Client: A tyrosine lies on the face of a β-sheet in my target, an archaeal Lrp/AsnC family transcriptional regulator, and I have a 75-residue minibinder for the surface around it.

The target sequence is: MYASSLHSEYQSEQLIRKDVSGLYMSVGYVLVNVEPGSEVNVFNAASSLSFVTDANLLFGDHDLIVKLEADNMGDIARLVVESIRAIPGVLNTKTLACAEM

The starting binder is: MSPREFREMLAELERAMAEFRREIARVQALLASGRASGRERRELRSKLRKDKQALFYLAELHSRLARGVLQAYHF

Computed backbone of the complex, before any changes:
Amino acid sequence: MYASSLHSEYQSEQLIRKDVSGLYMSVGYVLVNVEPGSEVNVFNAASSLSFVTDANLLFGDHDLIVKLEADNMGDIARLVVESIRAIPGVLNTKTLACAEM
Amino acid sequence: MSPREFREMLAELERAMAEFRREIARVQALLASGRASGRERRELRSKLRKDKQALFYLAELHSRLARGVLQAYHF
Repeated sequence: MYASSLHSEYQSEQLIRKDVSGLYMSVGYVLVNVEPGSEVNVFNAASSLSFVTDANLLFGDHDLIVKLEADNMGDIARLVVESIRAIPGVLNTKTLACAEM
Repeated sequence: MSPREFREMLAELERAMAEFRREIARVQALLASGRASGRERRELRSKLRKDKQALFYLAELHSRLARGVLQAYHF
């Protein structure tokens, strides 16, 4: 009976923010360059990925930044290579990852 | 990350944040003018939320990068 108009927005936020492994999650910030004209298409595709918690089009040297969470750095690397780079239009990526606290 | 790459990335983030701040100010001024219609006003409010969220996210990233808690990877 809850939150009908917020279903997809709430569920997406809940799934992204509330994966219960947040205690052990590794975070990656992926700076992305794309083929000219593909910016919005790549943004939309990246935003639809379940492991992507935030995505933003940028002004400047990179076109898009994507925040993702995974269990460990190996999974971060795998997701970037297999999922982010697989999006049609992605030319290259650079990943910044949090050091373990 | 080399010292040059580090400085270049901080500068890139600072430029992006400045652009979002300018856009936020522009949208806030439009909303304050009272000239937007109901639909335009809702669209402007949605844009404002998204721009503020982007700025907050970039500020978090910039802070982490500046404090040295991030490392660059070639993937």

How do they fit together?

Consultant: That tyrosine is Tyr29. The binder's second helix lies over it, the first helix reaches the target's loop from Phe59 to His62, and a short binder strand pairs with the target's Thr95 and Ala97. All structures and binding effects here are inferred by computation, not observed in experiments. Each round is compared with the parent sequence, meaning the best design so far.

Client: What does R64V do in the second helix?

Consultant: Computed binding goes down sharply. The binder's Arg64 rests against the target's Tyr29 and hydrogen-bonds to it, whereas the valine variant cannot be placed reliably. Valine probably lacks both the reach and the polar tip for this job.

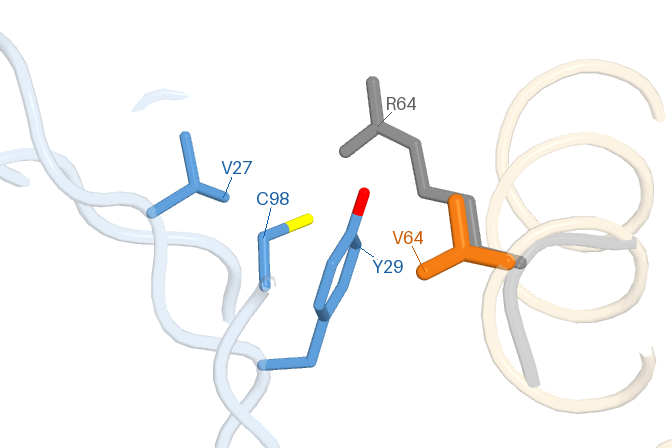
R64V is overlaid on the parent's pose, with the old side chain gray, the new one orange, and target residues Val27, Tyr29 and Cys98 blue. The close-ups each come from a single predicted structure, whose polar contacts are dashed; some don't hold up in repeat predictions, and the text doesn't count them.

Client: And E12L, in the first helix?

Consultant: It is a poorer predicted binder. Leucine removes a negative charge beside the target's Asp61 and reaches its Leu31, but gives up glutamate's hydrogen bonds to target His62. Two contacts along the second helix also go. Those hydrogen bonds seem worth more than relief from the repulsion.

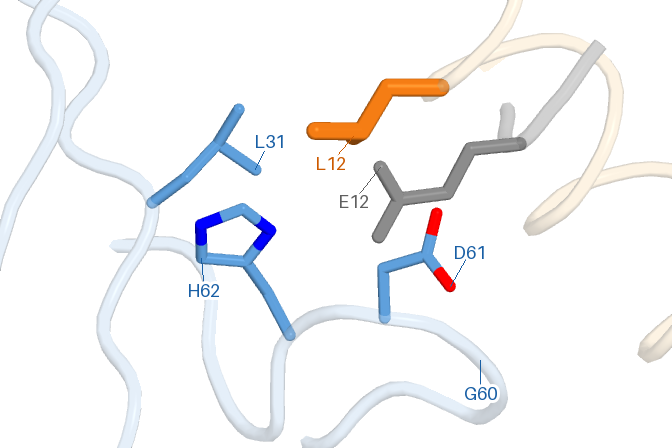
E12L is shown with target residues Leu31, Gly60, Asp61 and His62.

Client: How about M9L, a turn earlier?

Consultant: Computed binding is essentially unchanged. Methionine touches the target's Leu31, Lys94 and Leu96, and leucine keeps the contacts with both leucines, which appears sufficient. The parent sequence retains Met9.

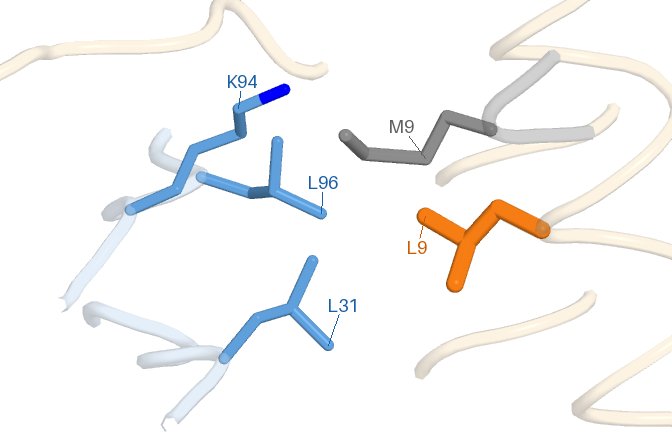
M9L is shown with target residues Leu31, Lys94 and Leu96.

Client: What comes of E12N/F75V?

Consultant: The pair makes a poorer predicted binder. Asn12 touches the target's Asp61 but no longer bonds to its His62. At the binder's tail, Val75 stays against the target's Ala77 and Val80, trades Ile76 for Val81, and has rearranged backbone hydrogen bonds. Either substitution could be responsible.

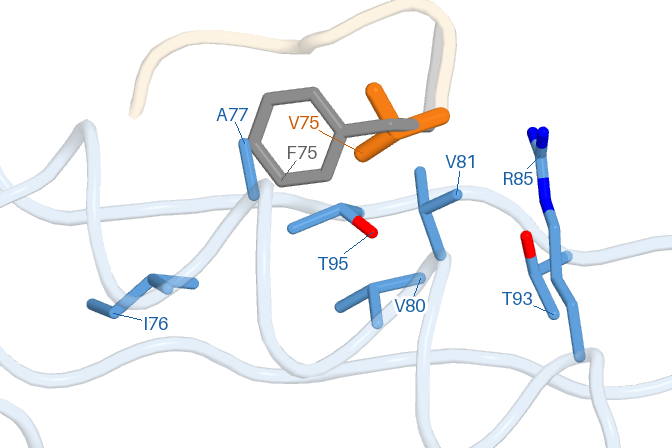
F75V is shown with target residues Ile76, Ala77, Val80, Val81, Arg85, Thr93 and Thr95.

Client: What about R64I?

Consultant: This is a far poorer predicted binder. No dependable complex emerges once arginine's hydrogen bond and packing with the target's Tyr29 are taken away. Isoleucine is larger than valine, but hydrophobic bulk is apparently no replacement.

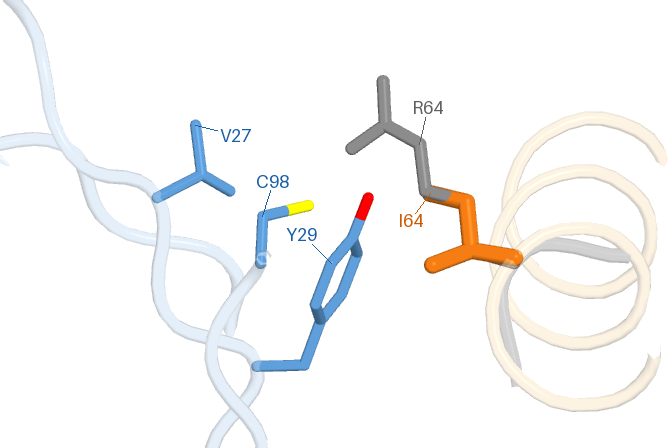
R64I is overlaid on the parent's pose beside target residues Val27, Tyr29 and Cys98.

Client: And R64E?

Consultant: Computed binding goes down steeply, and the binder's position is again uncertain. Glutamate is polar, but shorter than arginine and opposite in charge, so polarity alone seems insufficient beside the target's Tyr29.

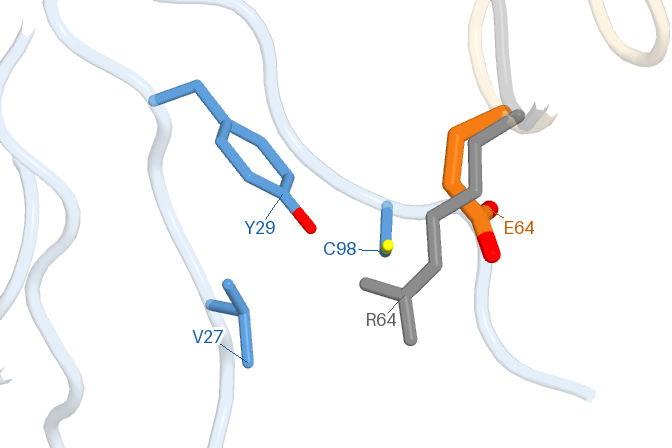
R64E is overlaid on the parent's pose beside target residues Val27, Tyr29 and Cys98.

Client: What happens with L61A, in the second helix?

Consultant: Computed binding goes up greatly, and this becomes the parent sequence. Leu61 touches the target's Tyr29 and Leu96, while alanine touches only Tyr29. Elsewhere, binder Glu12 escapes the like charge of target Asp61 and forms a salt bridge with target Lys94. The binder's Leu13 and Gln53 also gain contacts with the target's Leu31 and Asn56, respectively. A smaller side chain plausibly lets both helices settle better.

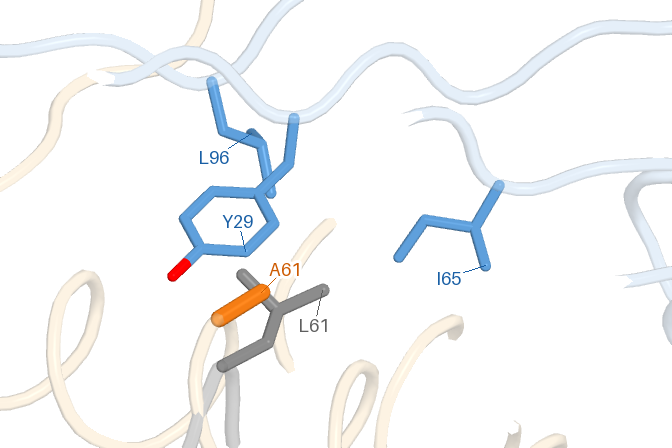
L61A is shown with target residues Tyr29, Ile65 and Leu96.

Client: How does E19R/L70E fare?

Consultant: It is a much poorer predicted binder, with no trustworthy placement. In the parent sequence, Glu19 in the first helix leans on the target's Phe59, and Leu70 in the strand nestles among the target's Tyr29, Leu96, Ala97 and Cys98. Burying a charge there is probably costly, but this round cannot separate the two substitutions.

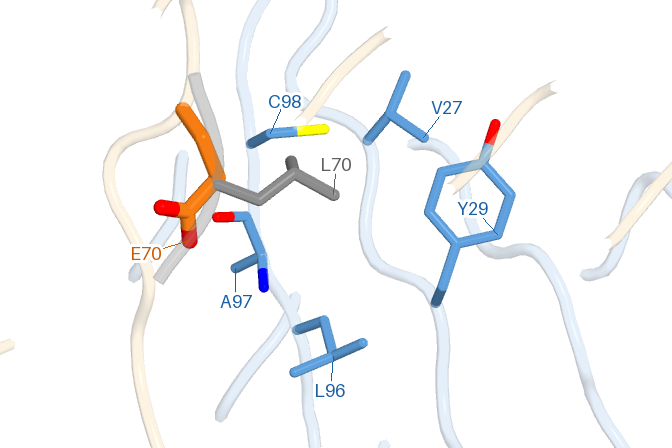
L70E is shown with target residues Val27, Tyr29, Leu96, Ala97 and Cys98.

Client: And Y57W/Q71E, in the second helix and the strand?

Consultant: Computed binding goes down a long way. Binder Tyr57 hydrogen-bonds to the target's Asp54 and touches its Lys67. Tryptophan covers more of the sheet and bonds to target Asn56 instead. Binder Glu71 keeps the backbone pairing but loses contact with target Ala99. Meanwhile, the binder's Glu12 loses its salt bridge and sits near target Asp61 again. The larger ring may shift the binder, although its effect is not isolated.

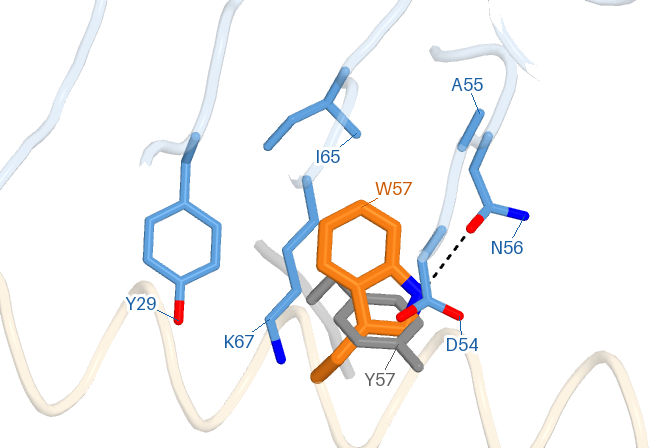
Y57W is shown with target residues Tyr29, Asp54, Ala55, Asn56, Ile65 and Lys67.

Client: What does A54G do in the second helix?

Consultant: The result is a poorer predicted binder. Alanine's methyl group rests on the target's Asn56, which glycine only grazes. A new backbone hydrogen bond from binder Lys50 to that asparagine apparently fails to compensate, and glycine may also loosen the helix.

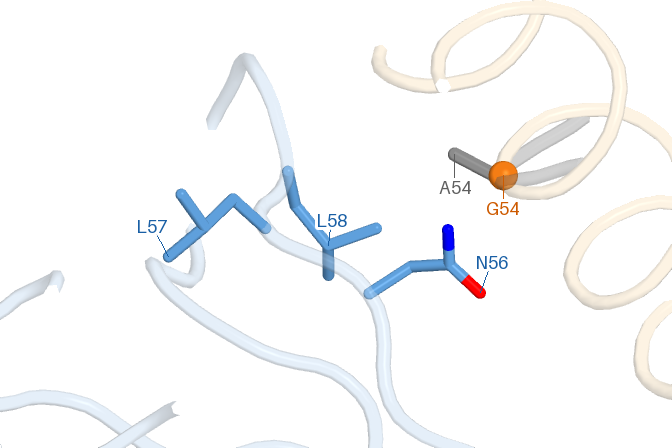
A54G is shown with target residues Asn56, Leu57 and Leu58.

Client: What about A61I?

Consultant: Computed binding goes down markedly. Isoleucine still touches the target's Tyr29, but the binder's Leu13, Gln53 and Tyr57 lose their respective packing against the target's Leu31, Asn56 and Lys67. As with leucine, bulk here seems to prop the surfaces apart.

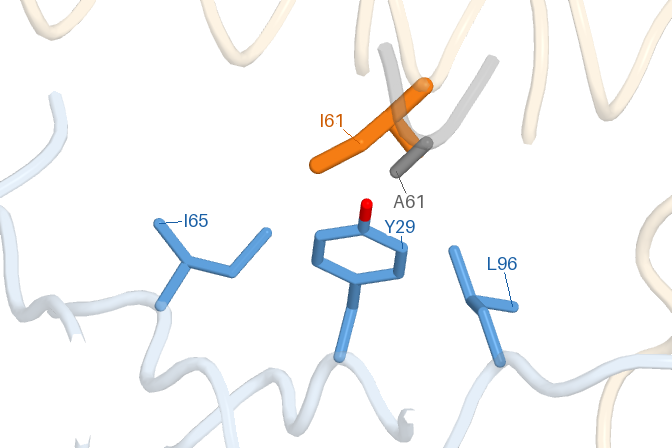
A61I is shown with target residues Tyr29, Ile65 and Leu96.

Client: And Y57K/A61F?

Consultant: That is a far poorer predicted binder, with no convincing docked arrangement. Lysine replaces the ring lying against the target's Asp54 and Lys67, and phenylalanine adds bulk where alanine meets target Tyr29. Crowding would fit the other results at binder position 61, but losing Tyr57 may matter too.

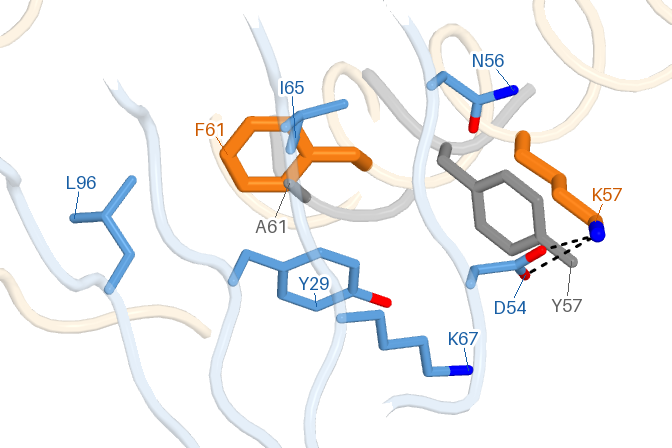
Y57K/A61F is shown with target residues Tyr29, Asp54, Asn56, Ile65, Lys67 and Leu96.

Client: How does F20Q/V69E turn out?

Consultant: It is a better predicted binder and becomes the parent sequence. In the first helix, Phe20 touches the target's Leu58 and Phe59, while glutamine keeps only Phe59. Binder position 69, in a loop, just brushes target residues Ala97 to Ala99 with either side chain. Elsewhere, binder Leu13 moves from target Leu31 to Leu96, binder Glu19 reaches target Gly60, and binder Lys50 gains a backbone hydrogen bond to target Asn56. Other contacts are lost, so neither the cause nor the responsible substitution is clear.

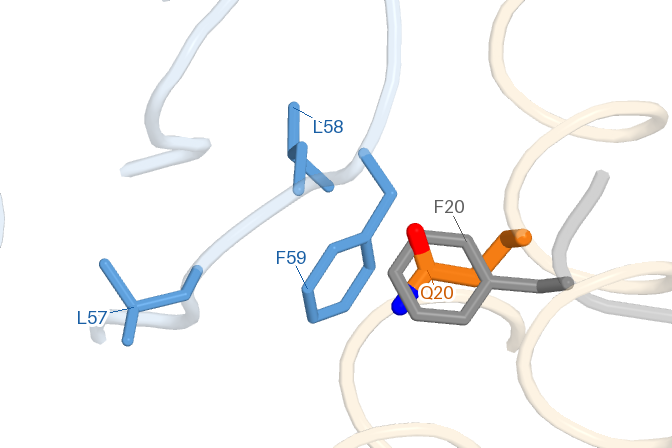
F20Q is shown with target residues Leu57, Leu58 and Phe59.

Client: What does A54G do in this parent sequence?

Consultant: Computed binding stays about level, and Ala54 is kept. Glycine again gives up close packing on the target's Asn56, but binder Gln20 now touches target Leu58 and hydrogen-bonds to the backbone of target Phe59. That may offset the loss, in a way the earlier phenylalanine could not.

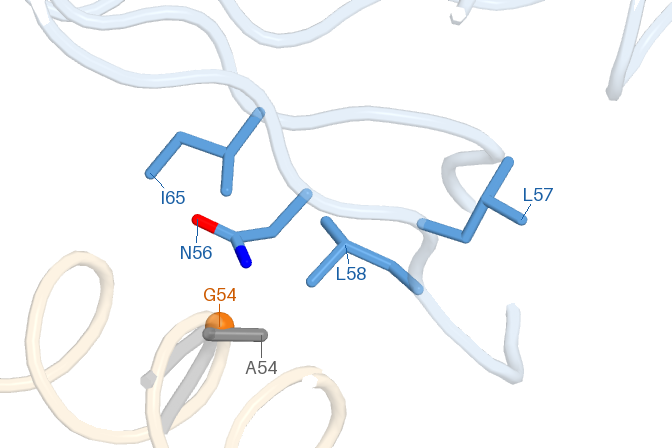
A54G is shown with target residues Asn56, Leu57, Leu58 and Ile65.

Client: And E23D/D51L, one in each helix?

Consultant: Computed binding goes down. Both positions touch the target's Phe59 before and after, although one side chain shortens and the other turns hydrophobic. Binder Gln53 loses a hydrogen bond to target Asn56, while binder Gln20 gains one to the Phe59 backbone. These contacts do not readily explain the decline.

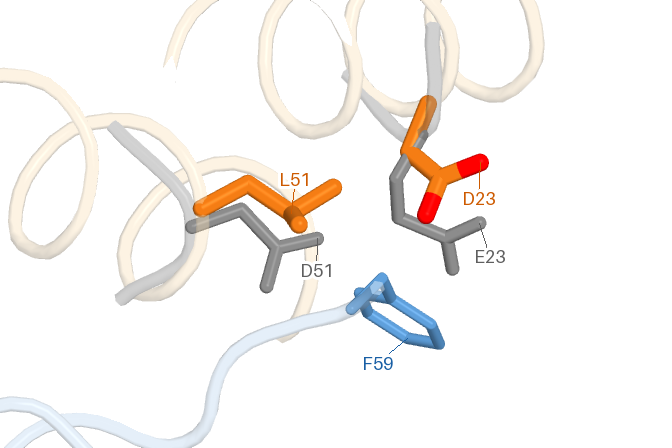
E23D/D51L is shown with target residue Phe59.

Client: What about R64K?

Consultant: It is about as good a predicted binder as the parent sequence, which keeps arginine. Lysine reproduces both the packing and the hydrogen bond with the target's Tyr29. Set beside valine, isoleucine and glutamate, this suggests a need for a long side chain with a positive, hydrogen-donating tip.

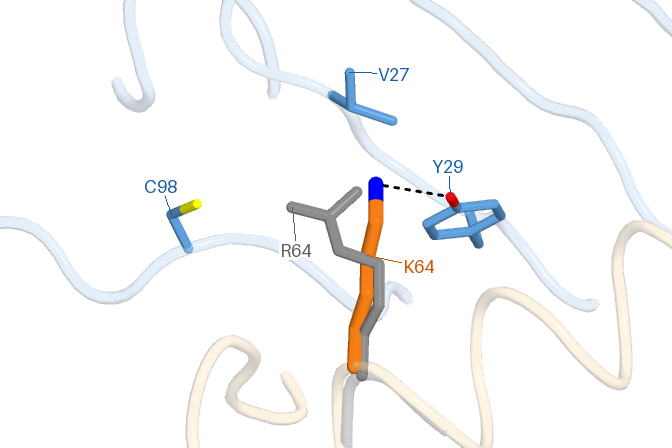
R64K is shown with target residues Val27, Tyr29 and Cys98.

Client: And Q71R, in the strand?

Consultant: Computed binding hardly moves, so Gln71 stays. Arginine adds a contact with the target's Ala99 and preserves the bond to its Ala97. That bond joins two backbones, which may explain why this side-chain swap matters little.

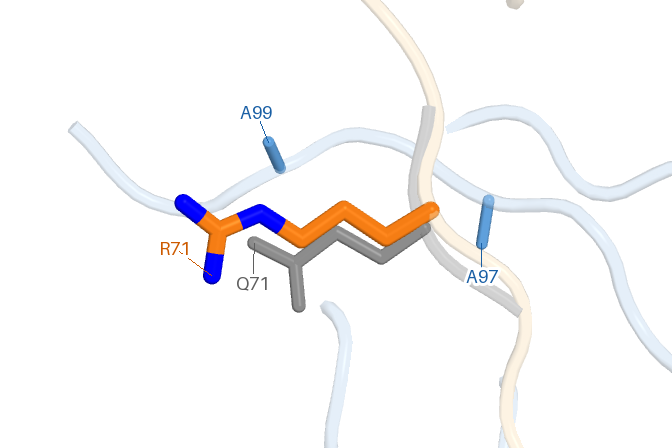
Q71R is shown with target residues Ala97 and Ala99.

Client: What happens with A54W?

Consultant: It makes a far poorer predicted binder. Where alanine touches only the target's Asn56, tryptophan also reaches its Asp54, Ala55 and Ile65 and adds hydrogen bonds. However, the binder's Glu19, Glu23 and Lys50 each lose a contact, and its Glu12 again approaches the negative target Asp61. The ring probably gains its local contacts by displacing the rest of the binder.

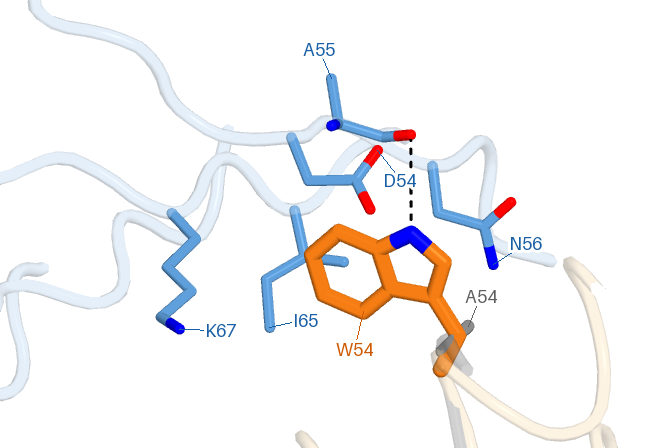
A54W is shown with the parent binder overlaid on the new pose, beside target residues Asp54, Ala55, Asn56, Ile65 and Lys67.

Client: Which design is best overall?

Consultant: The one carrying F20Q/L61A/V69E, a far better predicted binder than the start, with a confidently modelled interface.

Its sequence is: MSPREFREMLAELERAMAEQRREIARVQALLASGRASGRERRELRSKLRKDKQALFYLAEAHSRLARGELQAYHF

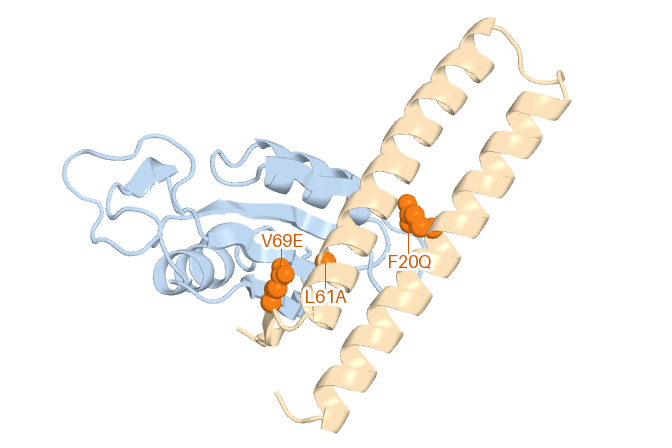
The whole final complex is shown with the target pale blue, the binder pale orange, and the side chains that differ from the start as orange spheres.

Client: So what does this target want from a binder?

Consultant: Over the target's Tyr29, the predictions favor a helix with a small alanine at position 61 and arginine or lysine at 64. Along that helix they favor alanine at 54, against target Asn56. The best design also keeps Tyr57 bonded to target Asp54 and Glu60 paired with target Lys67.

In the first helix, they favor methionine or leucine at 9, and glutamate at 12 to engage the target's His62 and Lys94. Polar binder residues at 19, 20, 23 and 51 surround target Phe59. The binder's strand pairs with target Thr95 and Ala97, while its Leu70, Tyr73 and Phe75 cover hydrophobic surface. No single substitution tests the Phe59 cluster or these three side chains, so their roles are less certain.

The predictions argue against bulk at binder positions 54 and 61, against β-branched or acidic residues at 64 and, more tentatively, against tryptophan at 57 or a charge at 70. They favor side chains that let the whole binder settle over those that merely add contacts in one spot.